Target, a DUF4387 domain-containing protein: MQTLGDIASLMRSKNAGPFYMTFDFMFENEEKYEQARTSTNLTPERIASLYGVPAESVQIHHYRPAWAIKVTMPRKAPSCDPLDTDTHGGQQFAPMVDLPL

Starting binder, an antibody Fv: VH: QVQLVQSGAEVKKPGASVKVSCKASGYTSKDVVIHWVRQAPGQGLEWMGYIILEMDMMKYHQNFKDRVTMTRDTSISTAYMELSRLRSDDTAVYYCARPDESSEVTRVFHYWGQGTTVTVSS VL: DIVMSQSPSSLSASVGDRVTITCKSSQSLYSTRSKKNSLAWYQQKPGKSPKLLIYWGSDRASGVPDRFSGSGSGTDFTLTISSLQPEDFATYYCQQSYSGATFGQGTKLEIK

Backbone model:
């Protein structure tokens, strides 16, 4: 079973202000891009379930000309929260890396 | 009409940096990908990487990843490529290029900027 | 990276000649999903930017005369100019678009 992390050639997460985060995925060729784009597990509903956010708050943007996918969603805790120990997004990144395709 | 207009020629010393701009116009989609390709004198073409302007996503070829930074200013539809720690073998013409936005073809370059000559000499 | 090798490095020819330029890739450029070969050809004249001639191995770009044709599949590709015109003397590059982008070293076509 290949995961999103197995097929993406570049993965990056970053904060989008204090209340949102983004995940960027880039693929080396069309086959890998289409495998991710058409997966029944890379959907707003599935991602929302993994992160405990409403499905309507998850946006997935596909950009075929560069074989790229961007996912945007709210953070559960603001990045400035003193209780937030994951200021670089490492812990929040793992469910996407391990997402089975 | 799609146009890519680049900044003017640059002369630099070894160890310096250069930042080349590429202004894109005439497209209908906000998500414009700009690729950078260079050509040393008398040599062939070498792909350096790309940036997707609105998504602010970039990928660099392995040979440049430690020295290249690609950025953009979407308010003026402009991409930038900065190459640091210049060496004499970085002397080249630097092109920005992009696919046609209506094409199913990825990484085939329908439109090219006019080129920016960068000369690195002591 | 997929390595692209062009042959010959240069050739001389006369107006009206038929010429062929070959390009070989280190791995297949054929996609079973798209059923296309991810191979392009460009023309470049001195002091000018490259101009796209052929994509997907054999499809002519808009405005390219029909004397330019591309053929081949997998790892072996050919650009043919069926009857050279004075404006065709230039350097020609193949480029793979299967994974990343890699150009061949170029073929300089000179007037004899």
């Amino acid at each position: 079973m290949q995961t999103l992390g197995d097929i993406a050639s570049l993965m990056r997460s970053k904060n989008a202000g204090p209340f949102y985060m983004t995940f960027d995925f880039m693929f080396e060729n069309e086959e890998k891009y289409e495998q991710a784009r058409t997966s029944t597990n890379l959907t707003p509903e599935r991602i929302a379930s993994l992160y405990g956010v409403p499905a309507e708050s998850v946006q997935i943007h596909h950009y075929r000309p560069a074989w790229a996918i961007k996912v945007t969603m709210p953070r559960k805790a603001p990045s400035c929260d003193p209780l937030d120990t994951d200021t670089h997004g490492g812990q929040q990144f793992a469910p996407m890396v391990d997402l089975p395709l | 009409q799609v146009q890519l207009v680049q900044s003017g020629a640059e002369v630099k010393k070894p160890g310096a940096s250069v930042k080349v701009s590429c202004k894109a116009s005439g497209y209908t989609s906000k998500d414009v990908v700009i690729h950078w390709v260079r050509q040393a004198p008398g040599q062939g073409l070498e792909w350096m990487g790309y940036i997707i302007l609105e998504m602010d996503m970039m990928k660099y070829h392995q040979n440049f990843k430690d020295r290249v930074t690609m950025t953009r200013d979407t308010s003026i539809s402009t991409a930038y490529m900065e190459l640091s720690r210049l060496r004499s073998d970085d002397t080249a013409v630097y092109y920005c290029a992009r696919p046609d936005e209506s094409s199913e073809v990825t990484r085939v370059f329908h439109y090219w900027g006019q080129g920016t000559t960068v000369t690195v000499s002591s | 990276d997929i390595v692209m090798s062009q042959s010959p490095s240069s050739l001389s020819a006369s107006v009206g000649d038929r010429v062929t330029i070959t390009c070989k890739s280190s791995q297949s450029l054929y996609s079973t999903r798209s059923k296309k070969n991810s191979l392009a050809w460009y023309q470049q004249k001195p002091g000018k930017s490259p101009k796209l001639l052929i994509y997907w191995g054999s499809d002519r770009a808009s405005g390219v005369p029909d004397r330019f044709s591309g053929s081949g599949s997998g790892t072996d590709f050919t650009l043919t100019i069926s009857s050279l015109q004075p404006e065709d003397f230039a350097t020609y590059y193949c480029q793979q678009s299967y994974s990343g982008a890699t150009f061949g070293q170029g073929t300089k076509l000179e007037i004899k």

The site on the target combined strand residues (among them S9, R12, K14, D24, M26, Y63, W67 and K70), a helical turn at R64 to A66, and an acidic stretch running from loop residues E28 and N29 into helical residues E30, E31 and E34. In the starting design, the heavy chain covered the strands and the turn, and the light chain faced the acidic stretch.

Binder residues are labelled heavy or light, and unlabelled residues belong to the target. Numbering is sequential along each chain and follows no antibody scheme. All structures and binding effects described here were computed, and none was measured. Each step was made from, and compared with, the best design up to that point, called the reference.

## Step 1: heavy M55D

Heavy M55, in CDR-H2, lay against Y63 and K70 and hydrogen-bonded to K70 through its backbone. With heavy M55D, predicted binding improved greatly over the starting design, and the variant became the reference.

The aspartate formed a salt bridge with K70 and a hydrogen bond with Y63. Nearby, heavy M57 gained contact with Y63, while heavy D31 and heavy V33 gave up their backbone hydrogen bonds to Y63 and settled against P65. The gain probably came from placing a compact carboxylate beside both a lysine and a tyrosine, partners that a methionine side chain can do little more than touch.

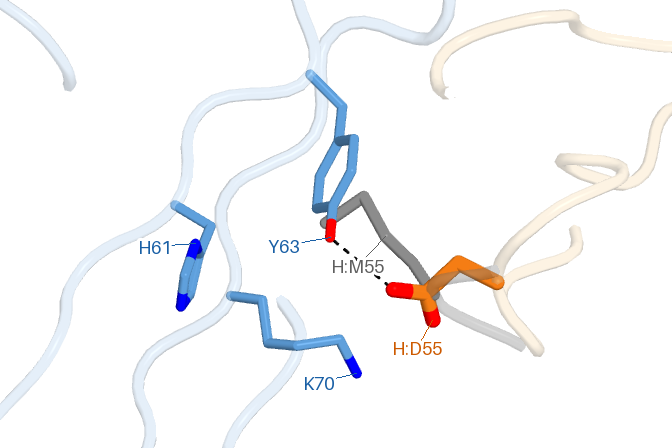
Heavy M55D is shown with target H61, Y63 and K70, the old side chain in gray, the new one in orange and the target residues in blue. These views use one predicted model apiece and draw its polar contacts as dashes; the text goes by what most predictions agree on, which may be fewer bonds.

## Step 2: heavy T106D

Heavy T106, in CDR-H3, rested on P65 and W67. Its substitution by aspartate was predicted to be neutral for binding and was not carried forward.

Heavy D106 contacted R64 and W67, making a salt bridge with the first and a hydrogen bond with the second. Its contact with P65 lapsed, as did a backbone hydrogen bond from heavy E104 to R64. These losses, together with the cost of stripping water from a charged group, may have cancelled the new interactions.

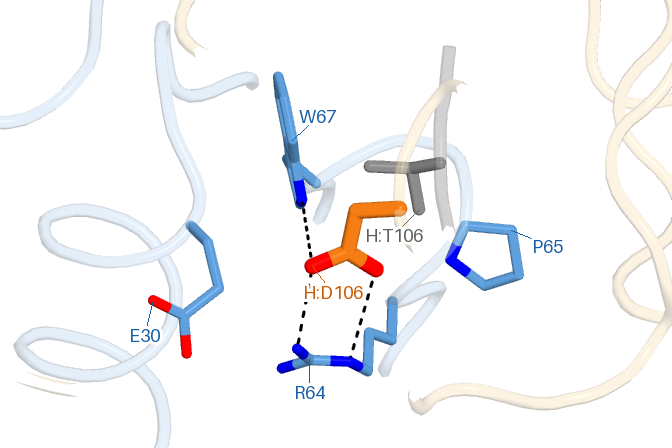
Heavy T106D is shown with target E30, R64, P65 and W67.

## Step 3: heavy D31L

Heavy D31, in CDR-H1, touched P65 in the reference and was replaced by leucine. The computation indicated that heavy D31L left affinity for the target lower, so the aspartate stayed.

The leucine reached both Y63 and P65, but heavy V33 lost its contact with A66. The added hydrophobic contact may have come at the expense of how the rest of the loop sat.

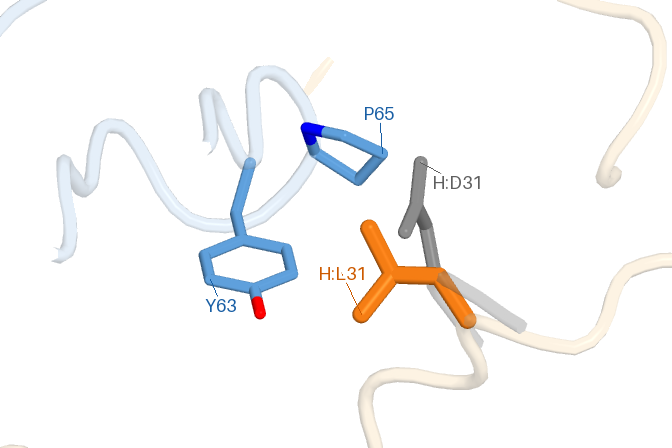
Heavy D31L is shown with target Y63 and P65.

## Step 4: light Y98T

Light Y98, in CDR-L3, leaned on N29 and hydrogen-bonded to E31. Predicted affinity after light Y98T stood below that of the reference, and the substitution was dropped.

The threonine only grazed E28, N29, E30 and W67. Although it retained a hydroxyl group, it was probably too short to carry that group to E31 or to replace the surface of the ring.

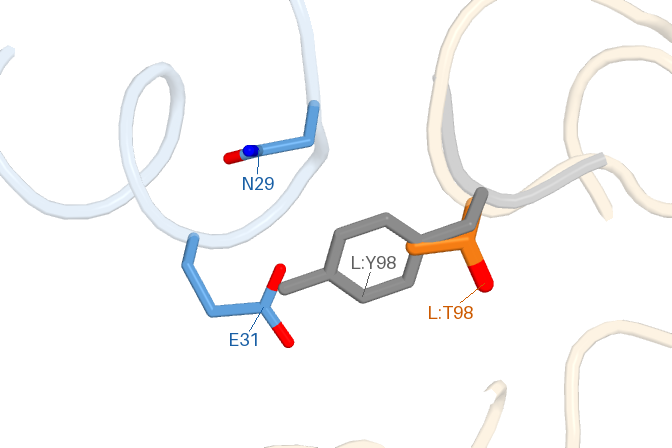
Light Y98T is shown with target N29 and E31.

## Step 5: heavy I52R

Heavy I52, in CDR-H2, was seated against Y63 and A66. In the heavy I52R variant, the modelled association with the target was far weaker than in the reference, which kept its isoleucine.

The complex could not be placed with confidence, so no new contacts could be assigned. A long, charged side chain plausibly did not fit a close, largely nonpolar spot between an aromatic ring and a methyl group.

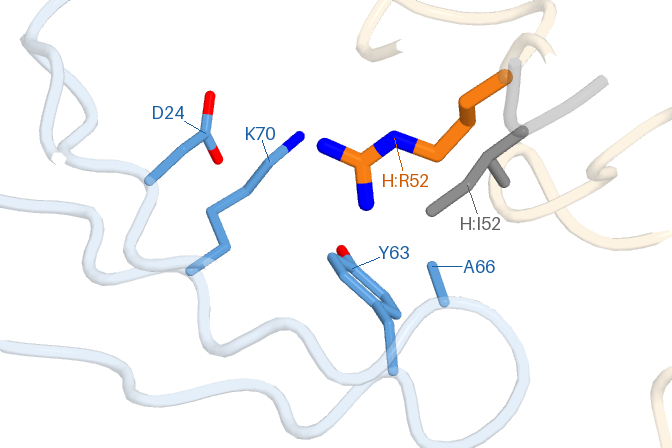
Heavy I52R is shown with target D24, Y63, A66 and K70.

## Step 6: heavy D55W

Heavy D55 held a salt bridge with K70 and a hydrogen bond with Y63. Introducing heavy D55W into the binder lowered its predicted affinity, and the aspartate was retained.

The tryptophan spread across D24, H61, Y63, A68, I69 and K70, and its backbone hydrogen-bonded to R12. The pose shifted: heavy D31 moved from P65 to H61 and Y63, and heavy Y50 lost both its packing and its hydrogen bond with A66. The broader contact apparently did not repay the loss of the charge pair and the disturbance to neighbouring residues.

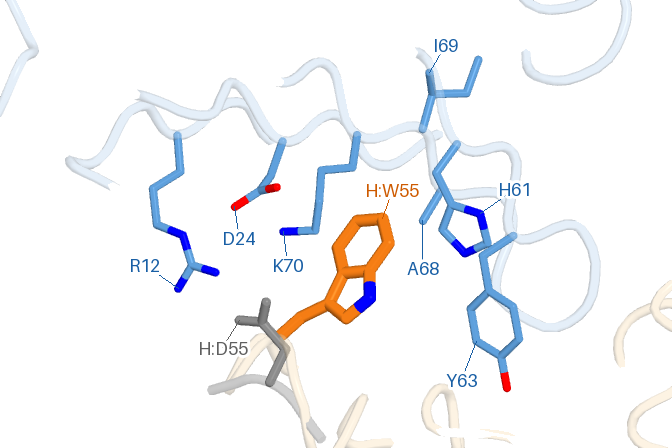
Heavy D55W is shown with target R12, D24, H61, Y63, A68, I69 and K70, with the old binder superimposed on the new pose.

## Step 7: heavy D55K

The same aspartate, paired with Y63 and K70, was next exchanged for lysine. With heavy D55K, computed binding deteriorated sharply versus the reference, and the variant was set aside.

The lysine still touched and hydrogen-bonded to Y63, but the salt bridge was gone, as were the contacts of heavy D31 with P65 and heavy V33 with A66. Repulsion from K70 was a likely cause. Methionine, tryptophan and lysine all ranked below aspartate, suggesting that negative charge mattered more here than size or a hydrogen bond to Y63.

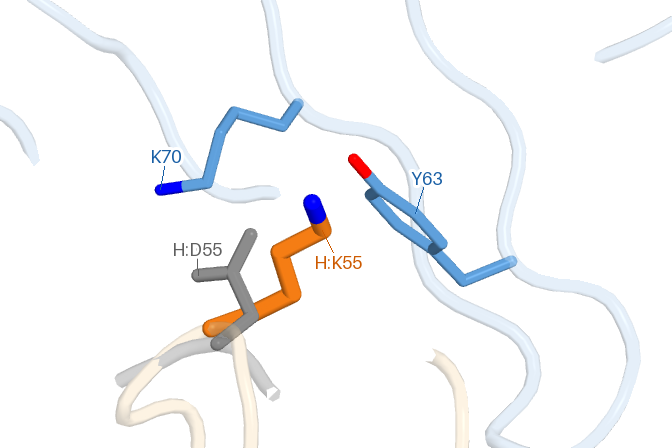
Heavy D55K is shown with target Y63 and K70.

## Step 8: heavy M57D

Heavy M57, also in CDR-H2, lay across D24, Y63 and K70. Heavy M57D was predicted to be strongly unfavorable for binding and was not kept.

No reliable arrangement of the complex emerged. The aspartate presumably removed a flexible nonpolar surface and brought a negative charge close to both target D24 and heavy D55. Proximity to K70 was thus not enough to make a position suit an acid.

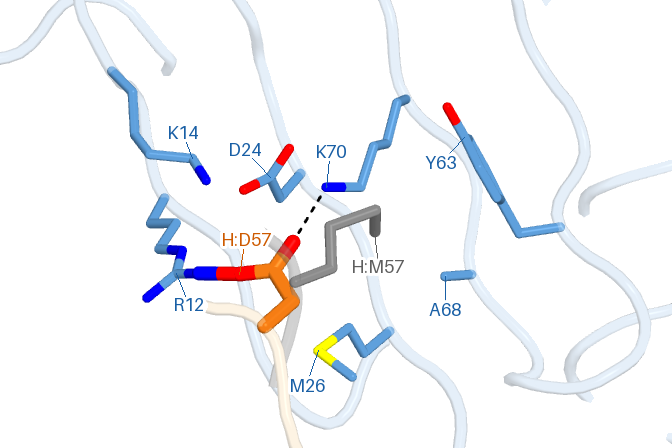
Heavy M57D is shown with target R12, K14, D24, M26, Y63, A68 and K70.

## Step 9: light Y98H

Light Y98, with its contact to N29 and hydrogen bond to E31, was this time replaced by histidine. Judging by the prediction, light Y98H left affinity lower, and the tyrosine remained.

Like threonine, histidine made only glancing contact with E28, N29, E30 and W67. Other interactions appeared: a hydrogen bond from light S31 to E30, a salt bridge from light R33 to E34, and a hydrogen bond between the backbones of light G100 and E28. They did not compensate, which suggested that the reach of tyrosine mattered and that a smaller ring could not supply it.

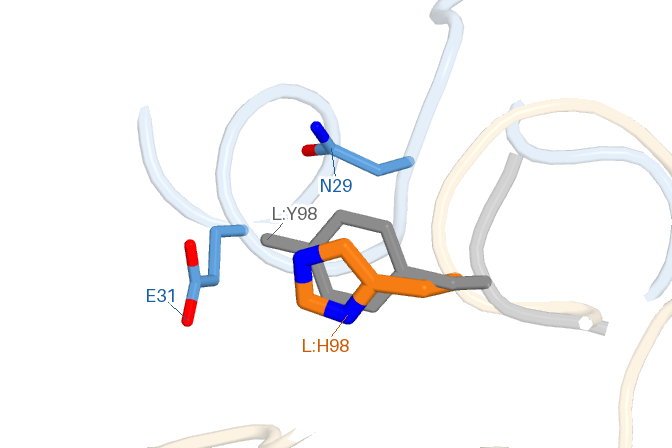
Light Y98H is shown with target N29 and E31.

## Step 10: heavy D31E, light S97Y and light G100Y

Heavy D31E was combined with light S97Y and light G100Y in CDR-L3. Beforehand, heavy D31 rested on P65, while light S97 and light G100 merely brushed W67 and E28, respectively. Computed affinity after these substitutions stood below that of the reference, and none was retained.

Heavy E31 and light Y97 kept the contacts of their predecessors. Light Y100 lay against E28, bonded to it backbone to backbone, and hydrogen-bonded to S9, which lost its bond with heavy K59. Light S31 and light S34 gained hydrogen bonds to E30. The contacts did not explain the decline, and no single substitution could be blamed.

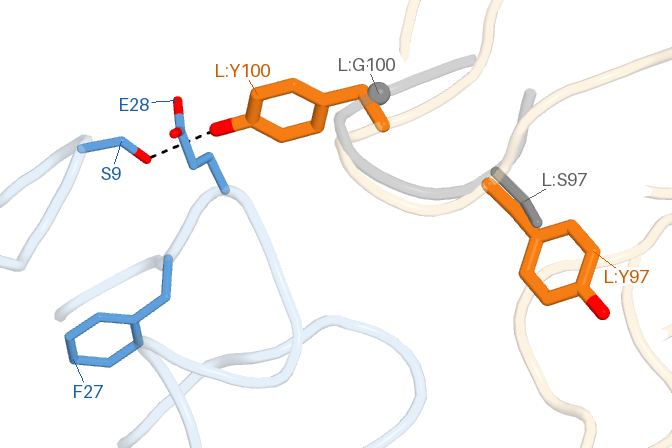
Light G100Y and light S97Y are shown with target S9, F27 and E28.

## Step 11: heavy R107L

Heavy R107, in CDR-H3, lay against W67 and hydrogen-bonded to the backbone of A66. In the heavy R107L variant, predicted binding was much weaker than in the reference, which was left unchanged.

The leucine still touched W67 but could not bond to A66. Heavy M57 lost contact with K70 and heavy K59 lost its bond to S9, although heavy T106 gained one to the backbone of R64. A short, branched side chain may have been a poor replacement for the long reach and flat end of arginine beside the tryptophan ring.

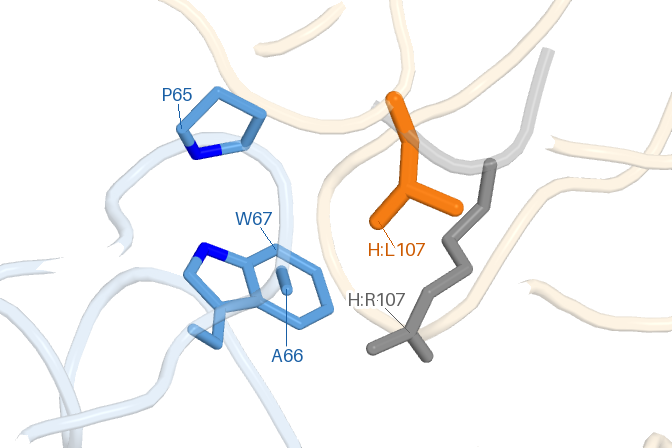
Heavy R107L is shown with target P65, A66 and W67.

## Step 12: light R33V

Light R33, in CDR-L1, touched E34 without forming a salt bridge in the reference. Introducing light R33V raised the predicted affinity, and this variant, which also carried heavy M55D, became the reference.

The valine nestled against E30, E31 and E34. Light S31 gained a hydrogen bond to E30, and light T32 bonded to E31 through both backbone and side chain. Although an arginine might seem a natural partner for an acidic helix, the smaller residue probably let the loop sit closer and engage its polar neighbours.

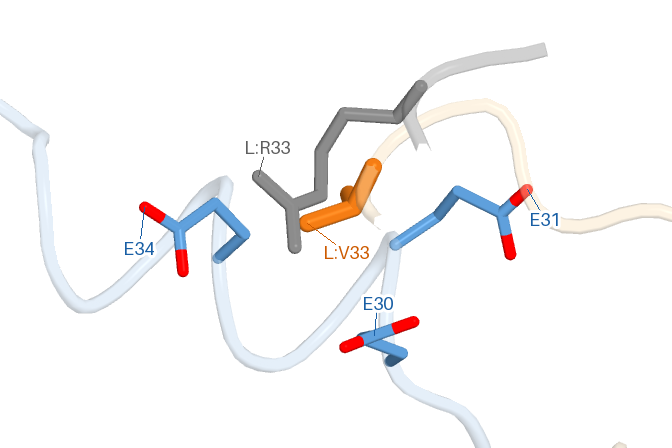
Light R33V is shown with target E30, E31 and E34.

## Step 13: heavy M58E

Heavy M58, in CDR-H2, had only marginal contact with L10, R12 and M26. Heavy M58E was neutral for modelled binding and was not adopted.

The glutamate formed salt bridges with R12 and K14 and a backbone hydrogen bond to R12, while the backbone of heavy D56 bonded to K14. Charge pairs at the edge of an interface compete with water, which may explain why these brought no clear benefit.

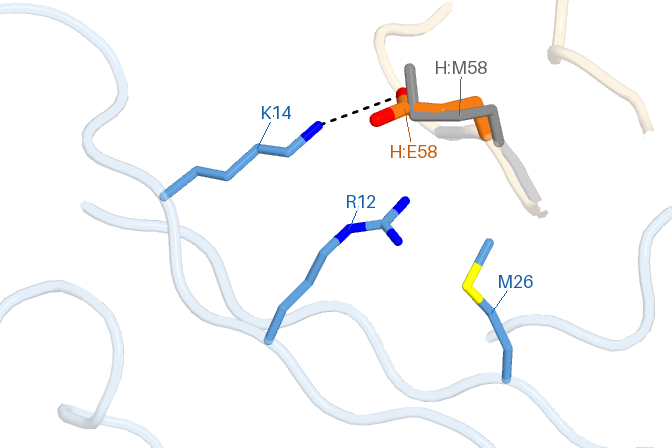
Heavy M58E is shown with target R12, K14 and M26.

## Step 14: heavy P99K, heavy T106Q and heavy R107F

Heavy P99K, heavy T106Q and heavy R107F were made together in CDR-H3. In the reference, heavy P99 had no consistent target contact, heavy T106 hydrogen-bonded to R64 and touched P65 and W67, and heavy R107 lay on W67. With the combined substitutions, predicted binding improved over the reference, and all three were carried forward.

Heavy K99 scarcely reached P65, heavy Q106 ran along R64, P65 and W67, and heavy F107 covered A66 and W67. Elsewhere, light T32 gained packing against E31, and heavy M57 lost contact with M26. A flat phenyl ring may suit W67 in a way that leucine did not, but no variant isolated any of these substitutions, so the gain belonged to the set.

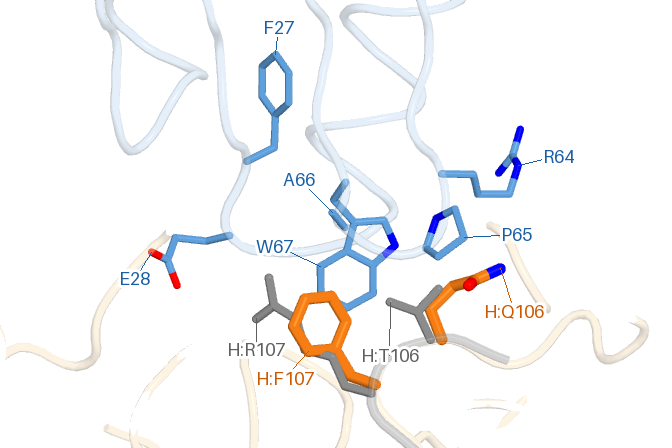
Heavy T106Q and heavy R107F are shown with target F27, E28, R64, P65, A66 and W67.

## Step 15: light S31A

Light S31, in CDR-L1, hydrogen-bonded to E30. Light S31A appeared to leave predicted affinity about where it was, and the serine was kept.

The alanine only skimmed E30 and E31. Light T32 lost its packing against E31, and light S99 traded a hydrogen bond to the backbone of E28 for packing against that residue. The bond from the serine to E30 therefore probably contributed little.

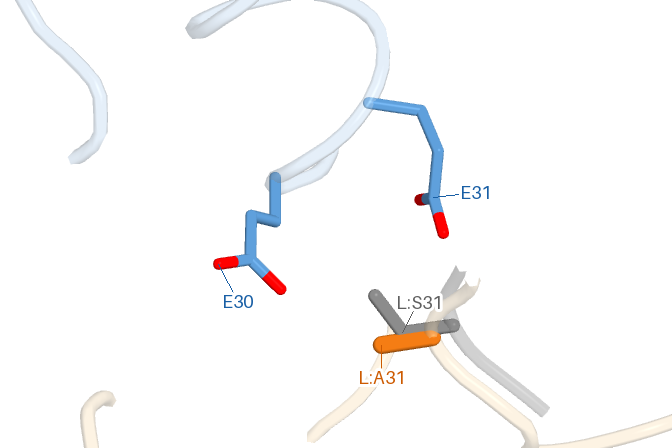
Light S31A is shown with target E30 and E31.

## Step 16: heavy Q106E

Heavy Q106 contacted R64, P65 and W67. Computed affinity after heavy Q106E stood roughly level with that of the reference, which retained the glutamine.

The glutamate stayed against R64 and W67 and formed a salt bridge with R64, but lost P65. As with aspartate in step 2, pairing an acid with R64 seemed to return about as much as it cost.

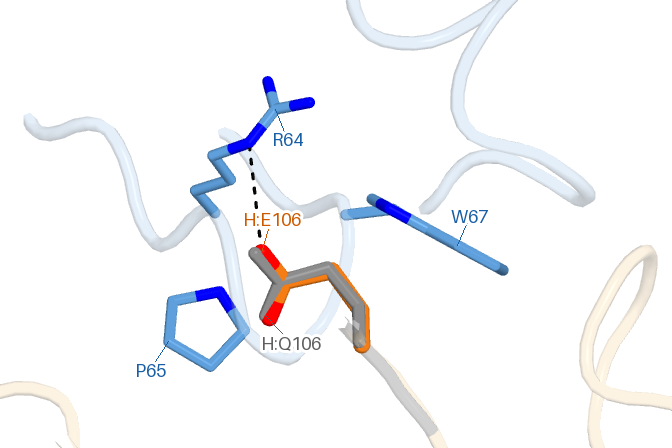
Heavy Q106E is shown with target R64, P65 and W67.

## Final design

The best design was the step 14 variant, carrying heavy M55D, heavy P99K, heavy T106Q, heavy R107F and light R33V. Its predicted binding was far better than that of the starting design, and its interface was modelled with confidence.

Final sequence: VH: QVQLVQSGAEVKKPGASVKVSCKASGYTSKDVVIHWVRQAPGQGLEWMGYIILEDDMMKYHQNFKDRVTMTRDTSISTAYMELSRLRSDDTAVYYCARKDESSEVQFVFHYWGQGTTVTVSS VL: DIVMSQSPSSLSASVGDRVTITCKSSQSLYSTVSKKNSLAWYQQKPGKSPKLLIYWGSDRASGVPDRFSGSGSGTDFTLTISSLQPEDFATYYCQQSYSGATFGQGTKLEIK

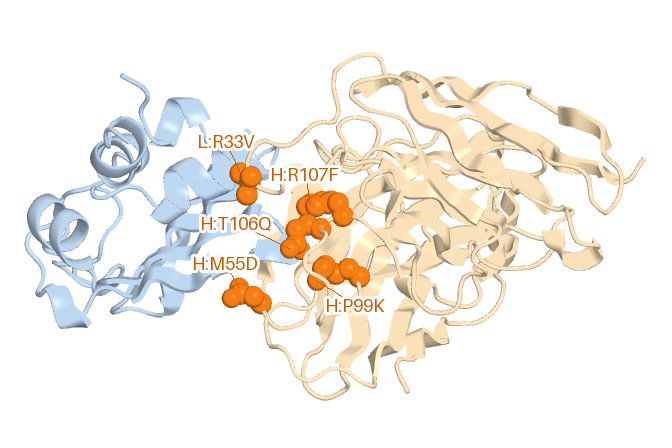
The whole final complex is shown with the target in pale blue, the binder in pale orange and the side chains that differ from the start as orange spheres.

## What the predictions favored

The predictions favored a CDR-H2 closely matched to the surface around Y63, A66 and K70: a branched nonpolar residue at heavy 52, a small acid at heavy 55 and a flexible nonpolar residue at heavy 57. In CDR-H3, they favored a flat-ended side chain at heavy 107 against W67, either arginine or, together with heavy K99 and heavy Q106, phenylalanine. Along the acidic stretch, they favored a compact valine at light 33 and a tyrosine at light 98 that could reach E31.

The predictions argued most strongly against arginine at heavy 52, lysine at heavy 55, aspartate at heavy 57 and leucine at heavy 107. They also disfavored methionine or tryptophan at heavy 55, leucine at heavy 31 and shorter residues at light 98. Added salt bridges to R12, K14 or R64 left predicted binding about the same, so the acid facing K70 was the charge pair most clearly worth preserving.